Tuning a minibinder against a Streptomyces helix-turn-helix protein

The surface this binder covers is mostly helical, with arginines scattered among leucines, alanines and a tryptophan. It belongs to a helix-turn-helix domain-containing protein from Streptomyces, and the sequence here may be just one domain of it. The binder is a helical miniprotein of 94 residues. All the complexes are models, and every outcome is a prediction drawn from them rather than a measurement.

Target sequence: MGHLAAQHLDSDLSLPAESRTRALLLQVQSHVRRHLRDPGLNPDSIAAAHHISTRYLHRLFQEQGVTVSAWIRQLRLERCRRALANPALAAVPVGAIAARWGFTRPAVFTRAFRAAYGLTPSEVRARALLSDGSALAVNKSAPLVNDAE

Starting binder: MSLKKEIIDPLFEIIENFDEKIEDNADVADILKEIGDEEKAKKLEKEIDKELKKALKKILKEISKVKDPKEVIKFLELLFEDRKEFYEKLKKEI

Predicted complex (target, then binder):
């Protein structure tokens, strides 16, 4: 894990510099996605896990057009949106879905969610349940523009 | 160096596309397990396995284009360090 930007790679592998940067970014993104529920997930912990400076980590994400912290928040909101839009999870309370990714204050979650998607969490769920027969189509070829990414 | 980039860039594309395809199913499967719906969770996990096998076949095809894949394999080991399931299956095929 601590060998990703891998000083050993410099000695034995002849990767283009942009390819090493792309590999590191992919690994950071994968790490974030796998640890998204971890309350200790933050820029410092991510940088430490990949043996890079926090400054360098911020630069990687600046080139992506988003800060690391904003990207984590966007991912957490998107995980909530996709779960709310999935009829298979209709029995899971809205609050439980939000809490899964660190949204413990309902009003804060609702405001952030509406700001990101233009709909409340309940509206997204209601819309998905009304179109139950087309839920998989929404997942694969959605006529609705619900992807914030 | 350019020949390695021609092999490496398609590998990035394959991995990124796989991540995009399975993201929803992985999250939903985990939630279904937590609430006890094992049957629906297993269905989604089978879909994830299917996408994994497709991605592995594409990766093996790219590796087969290289006369000496040693450096490509080291590159893949780097990318898969955080993807234990993917890496274990790839190692069996190599």
């Amino acid at each position: 894990m601590g060998h990703l930007a891998a000083q050993h790679l410099d000695s034995d592998l002849s990767l283009p510099a942009e390819s090493r940067t792309r590999a590191l970014l992919l690994q950071v993104q994968s790490h974030v996605r796998r640890h998204l529920r971890d309350p200790g997930l933050n820029p410092d912990s991510i940088a430490a896990a990949h043996h890079i400076s926090t400054r360098y980590l911020h630069r990687l994400f600046q080139e992506q057009g988003v800060t690391v912290s904003a990207w984590i928040r966007q991912l957490r909101l998107e995980r909530c949106r996709r779960a709310l839009a999935n009829p298979a999870l209709a029995a899971v309370p809205v609050g439980a879905i939000a809490a899964r990714w660190g949204f413990t204050r309902p009003a804060v979650f609702t405001r952030a969610f509406r700001a990101a998607y233009g709909l409340t969490p309940s509206e997204v769920r209601a819309r998905a349940l009304l179109s139950d027969g087309s839920a998989l189509a929404v997942n694969k070829s959605a006529p609705l523009v619900n992807d914030a990414e | 160096m350019s020949l390695k980039k021609e092999i490496i860039d398609p590998l990035f594309e394959i991995i990124e596309n796989f991540d995009e395809k399975i993201e929803d199913n992985a999250d939903v499967a985990d939630i279904l397990k937590e609430i006890g719906d094992e049957e629906k969770a297993k269905k989604l996990e089978k879909e994830i396995d299917k996408e994994l096998k497709k991605a592995l076949k594409k990766i093996l095809k790219e590796i087969s284009k290289v006369k000496d894949p040693k450096e490509v394999i080291k590159f893949l080991e780097l990318l898969f360090e955080d993807r234990k399931e993917f890496y274990e299956k790839l190692k069996k095929e190599i």

At the start, the binder's first helix makes most of the contacts. Its F12 rests against the target's S19, R22, A23 and L26, while V28, I31 and L32 gather around the target's L89. Acidic side chains along that helix pair with the target's R22, R79, R82 and R100, and the binder's third helix reaches from the target's L9 to R34. Each mutant is made from the running best and ranked against it. Mutations always refer to the binder.

The first mutant is E71Y+E81N, both in the third helix. E71 only grazes the target's D12, L13 and S14, and E81 grazes its G2. This mutant ranks lower than the starting design, which stays the running best. The tyrosine settles against the target's L15 and the asparagine brushes its Q27, while the salt bridge from binder K5 to target E18 disappears. The new hydrophobic contact may be too little to pay for the other changes, but neither mutation can be blamed individually.

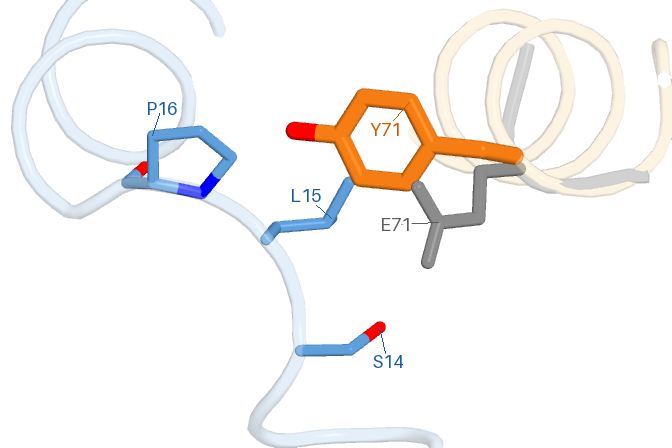
E71Y near the target's S14, L15 and P16, with the old binder laid onto the new pose, the old side chain in gray, the new one in orange and target residues in blue. These views use one predicted model apiece and draw its polar contacts as dashes; the text follows the consensus of the predictions, so the two can differ.

D24E+D27G changes the middle of the first helix. D24 lies against the target's R82 and forms a salt bridge with it, while D27 pairs with the target's R79 and also touches W101. The pair ranks higher and becomes the running best. E24 keeps the R82 bridge and now reaches R79 as well, whereas G27 hardly touches the target's R100 and W101. Binder E20 gains bridges to the target's R33 and R79, although binder K5, E16 and E23 each lose one. Perhaps the longer glutamate and the room left by glycine let the helix sit better among the arginines, though the two effects can't be separated.

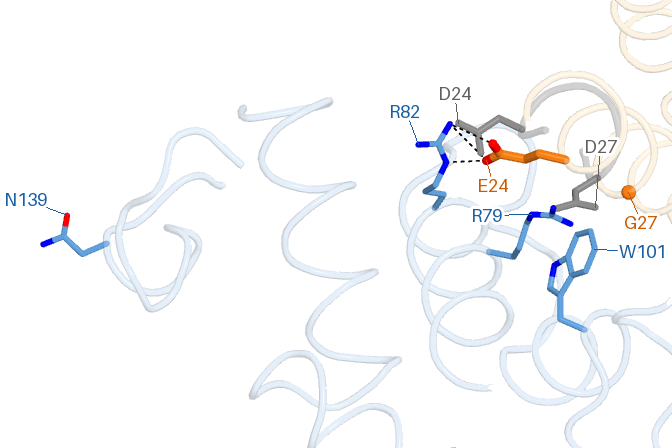
D24E and D27G with the target's R79, R82, W101 and N139.

E20Y replaces the glutamate that now bridges the target's R33 and R79. It ranks lower and is dropped. The tyrosine makes a hydrogen bond to the target's R82, and binder E16 and E23 recover their salt bridges, but E24 loses touch with R79. A bulky neutral ring is probably a poor substitute for a carboxylate between two positive charges.

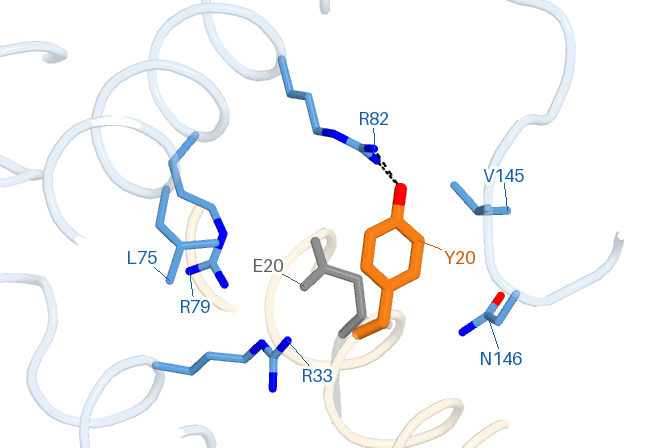
E20Y with the target's R33, L75, R79, R82, V145 and N146.

F12K+L79E puts charges at two hydrophobic positions. F12, in the first helix, lies on the target's R22, A23 and L26, and L79, in the third, shares A23 and L26. The result ranks far lower. No reliable pose emerges, so there are no new contacts to read. A likely explanation is the cost of burying charges against a greasy patch, with the lysine also facing R22, although either mutation might account for most of the loss.

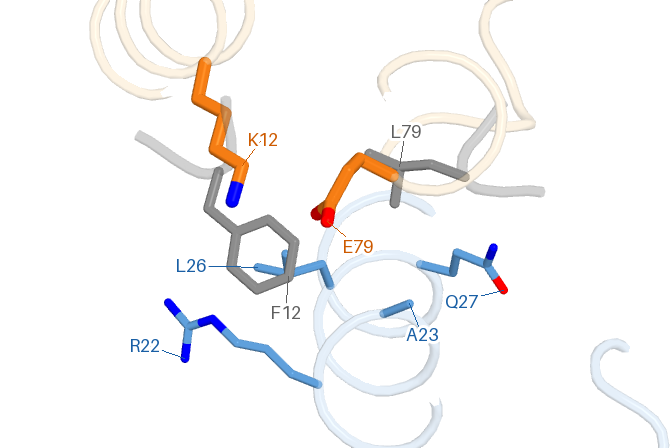
F12K and L79E with the target's R22, A23, L26 and Q27.

D9M, in the first helix, swaps out an aspartate that forms a salt bridge with the target's R22. This one ranks lower, leaving the running best unchanged. Methionine turns to the target's L26 and the pose shifts. New salt bridges form farther along the helix, but binder F12 loses R22 and binder L78 loses its backbone hydrogen bond with the target's Q27. The aspartate may help hold this end of the helix in register, which an extra hydrophobic contact would not do.

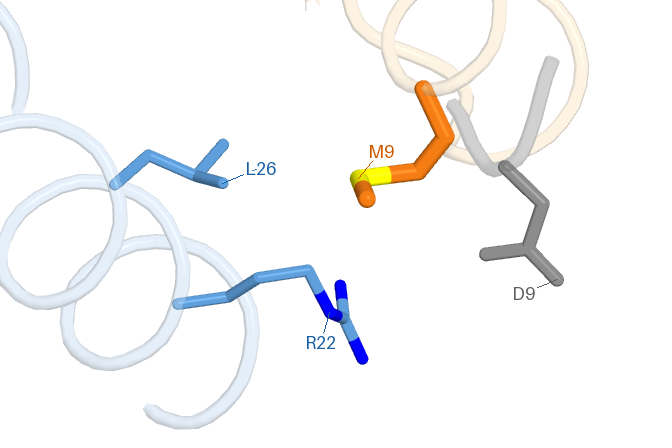
D9M with the target's R22 and L26.

D82S sits at the end of the third helix, where the aspartate forms a salt bridge with the target's R34. The mutant ranks higher, and S82 is carried forward. Serine hydrogen-bonds to the target's S30, and the binder's neighboring R83 is no longer close to the like-charged R34. The bridges from binder K5 to target E18 and from binder E16 to target R22 also return. The old salt bridge may have come at a price, holding two arginines near each other.

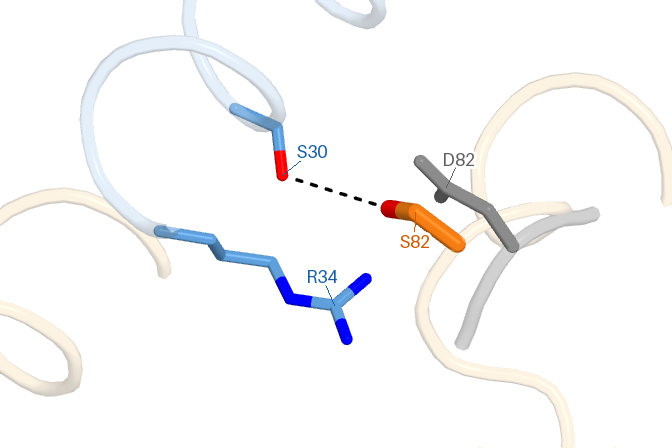
D82S with the target's S30 and R34.

In I31E+E81Q, the first mutation replaces an isoleucine nestled against the target's L89, V92 and R100, and the second a glutamate that only skims the target's Q27. Together they rank higher and become the running best. E31 still lies against L89 and R100, but adds contact with the target's A83, a salt bridge to R100 and a hydrogen bond to W101. Q81 merely brushes the target's H8, and binder E23 gains bridges to the target's R33 and R79. Glutamate plausibly suits position 31 because its methylenes cover hydrophobic surface while its tip finds polar partners. It is not tested apart from E81Q, however.

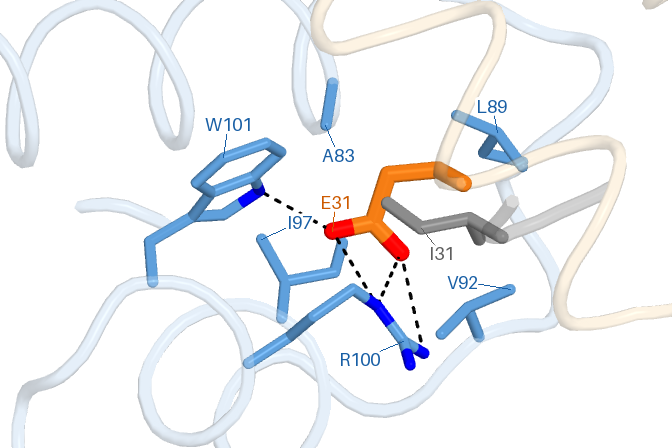
I31E with the target's A83, L89, V92, I97, R100 and W101.

V28E is one turn back along the first helix, where valine fits against the target's R82 and N86. It ranks far lower and is set aside. The glutamate makes a salt bridge with R82 and a hydrogen bond with N86, yet binder K5, D19 and L79 all lose contacts elsewhere. The site may be too snug for a longer, charged side chain, whose new bonds might not repay the cost of shedding water.

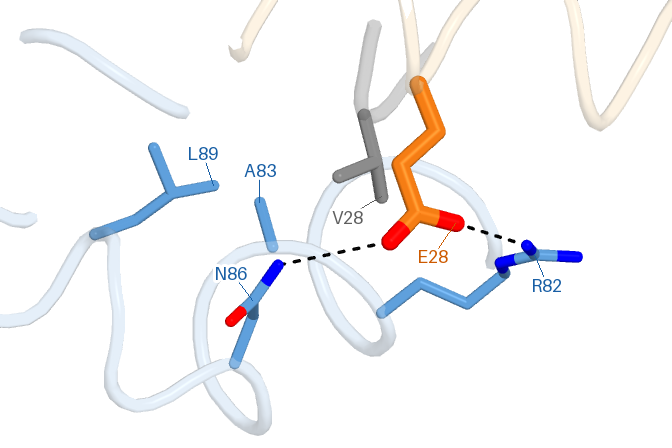
V28E with the target's R82, A83, N86 and L89.

E13L+K74Q+F75Y touches two helices. E13 has only a glancing contact with the target's R22. K74 pairs with the target's D12 and lies against L13, and F75 covers the target's L13 and L15. The triple ranks far lower, and the running best stands. The model gives no dependable pose. Removing the lysine's charge or adding a hydroxyl beside two leucines could each hurt, but E13L can't be ruled out.

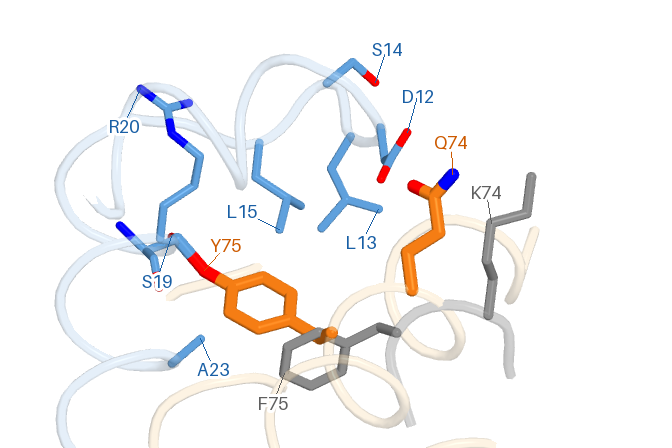
K74Q and F75Y with the target's D12, L13, S14, L15, S19, R20 and A23.

E24A shortens a glutamate that, in the current model, rests on the target's R82 without a steady salt bridge. The mutant ranks far lower. Alanine still touches R82 and little else changes, so the contacts don't explain a drop this large. One possibility is that the negative charge matters near the target's R79 and R82 even without a fixed partner.

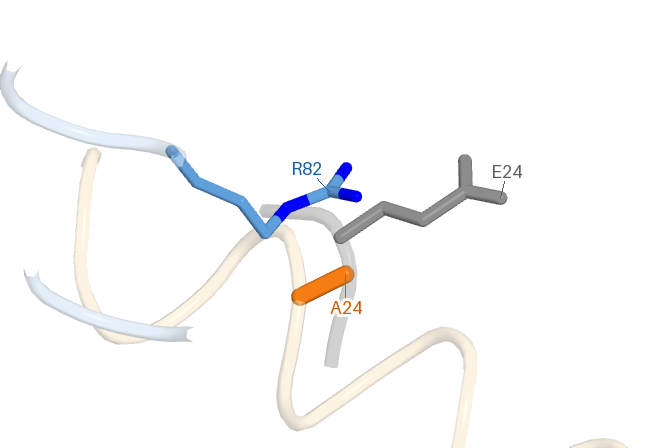
E24A with the target's R82.

Next comes E20T+K74E. By now E20 has no persistent target contact, while K74 still pairs with the target's D12 and touches L13. This combination ranks far lower and is discarded. T20 just grazes the target's R33 and R79, E74 finds no lasting partner, and the pose shifts. Binder L3 loses its backbone hydrogen bond with the target's S14 and its contact with L15. Repulsion between E74 and D12 is a reasonable suspect, though losing an acid near the arginines may contribute.

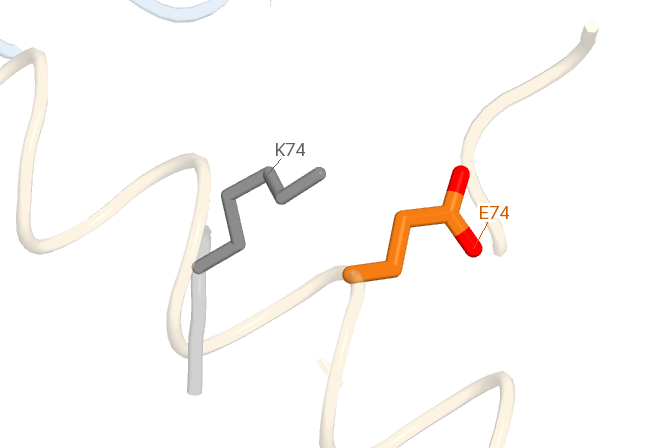
K74E with the old binder laid onto the new pose and no target residue close enough to be drawn.

D30E+I73L makes two conservative swaps. D30, in the first helix, lies against the target's W101, and I73, in the third, makes no regular contact with the target. The mutant ranks about the same, so neither change is kept. E30 reaches the target's R37 for a salt bridge in place of the W101 contact, and L73 stays out of the interface. This looks like an even trade.

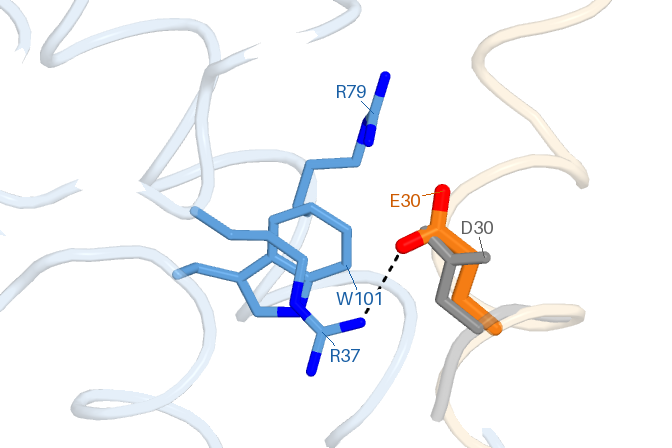
D30E with the target's R37, R79 and W101.

K5N+D30E+F75L tries the same glutamate in different company. K5 touches the target's P16 and pairs with E18, D30 lies against the target's W101, and F75 covers its L13 and L15. This mutant ranks higher, and all three mutations join the running best. E30 now bridges R37 while also touching W101, but neither N5 nor L75 holds a steady contact. The pose shifts, taking binder L3 off the target's S14 and L15 and bringing binder K4, D19 and L78 onto the target's E18, R33 and S19, respectively. Since D30E brought no gain alongside I73L, the benefit may lie in this reseating, which can't be assigned to one mutation.

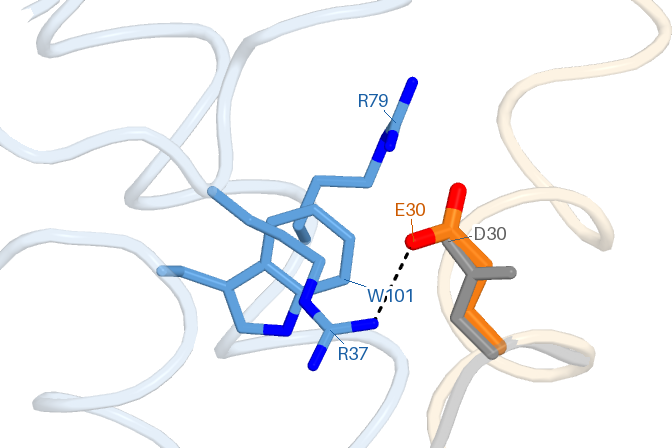
D30E with the target's R37, R79 and W101.

K74E+L79M alters two third-helix residues that have no stable target contact in the new pose. It ranks far lower and is not kept. M79 lies on the target's A23 and L26, and E74 skims its L13, while binder L78 loses the target's S19 and binder S82 loses A23. Methionine may displace its neighbors, or E74 may be unfavorable near the target's D12. Both K74E mutants fare badly, but each carries a second change.

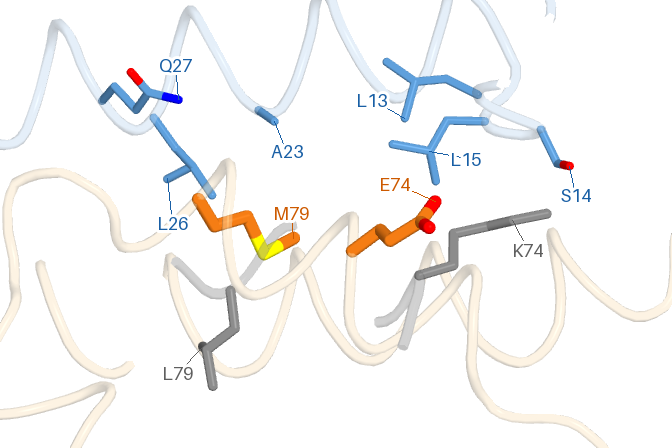
K74E and L79M with the target's L13, S14, L15, A23, L26 and Q27.

M1S+V28E combines a change at the binder's N-terminus, which has no steady contact, with replacement of the valine against the target's R82 and N86. It too ranks far lower. S1 stays off the target, and E28 hydrogen-bonds to N86, this time without a bridge to R82. Binder E23, L32 and K40 lose contacts with the target's R82, L89 and A88, respectively. Given the similar result for V28E alone, the glutamate is the likely cause.

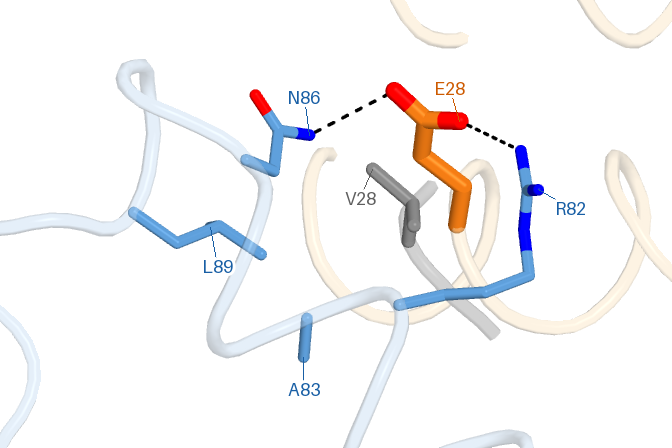
V28E with the target's R82, A83, N86 and L89.

The overall best is therefore the design reached with K5N+D30E+F75L. Relative to the start it carries K5N+D24E+D27G+D30E+I31E+F75L+E81Q+D82S. It ranks far higher than the starting binder, and its interface is predicted with confidence.

Final binder: MSLKNEIIDPLFEIIENFDEKIEENAGVAEELKEIGDEEKAKKLEKEIDKELKKALKKILKEISKVKDPKEVIKLLELLFQSRKEFYEKLKKEI

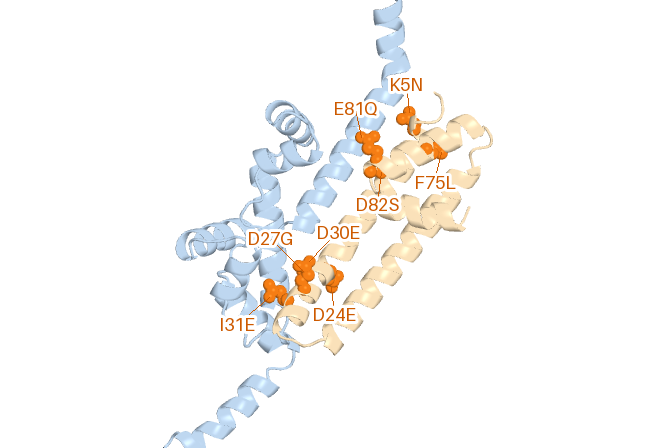
The whole final complex, with the target in pale blue, the binder in pale orange and the side chains that differ from the start as orange spheres.

The predictions favor a long helix that offers acids to the target's arginines and hydrophobic side chains to the patches between them. Binder D9 and E16 pair with the target's R22, E23 with R33 and R79, E30 and E34 with R37, and E31 with R100, while E24 lies against R82. Of these, positions 9 and 24 have direct support from single mutations. On the hydrophobic side, binder F12 and I15 cover the target's L26, L32 and I35 cover its L89, and a compact valine at position 28 fits against its R82 and N86. At binder position 82, a small polar serine is favored over aspartate, and it ends up against the target's A23 and L26.

The models argue against glutamate at binder position 28, methionine at 9, tyrosine at 20 and alanine at 24. Less directly, they warn against placing charges at both 12 and 79, and against an acid at 74. A salt bridge alone is a poor guide to predicted binding on this arginine-rich surface: V28E gains one and ranks far lower, while D82S gives one up and ranks higher.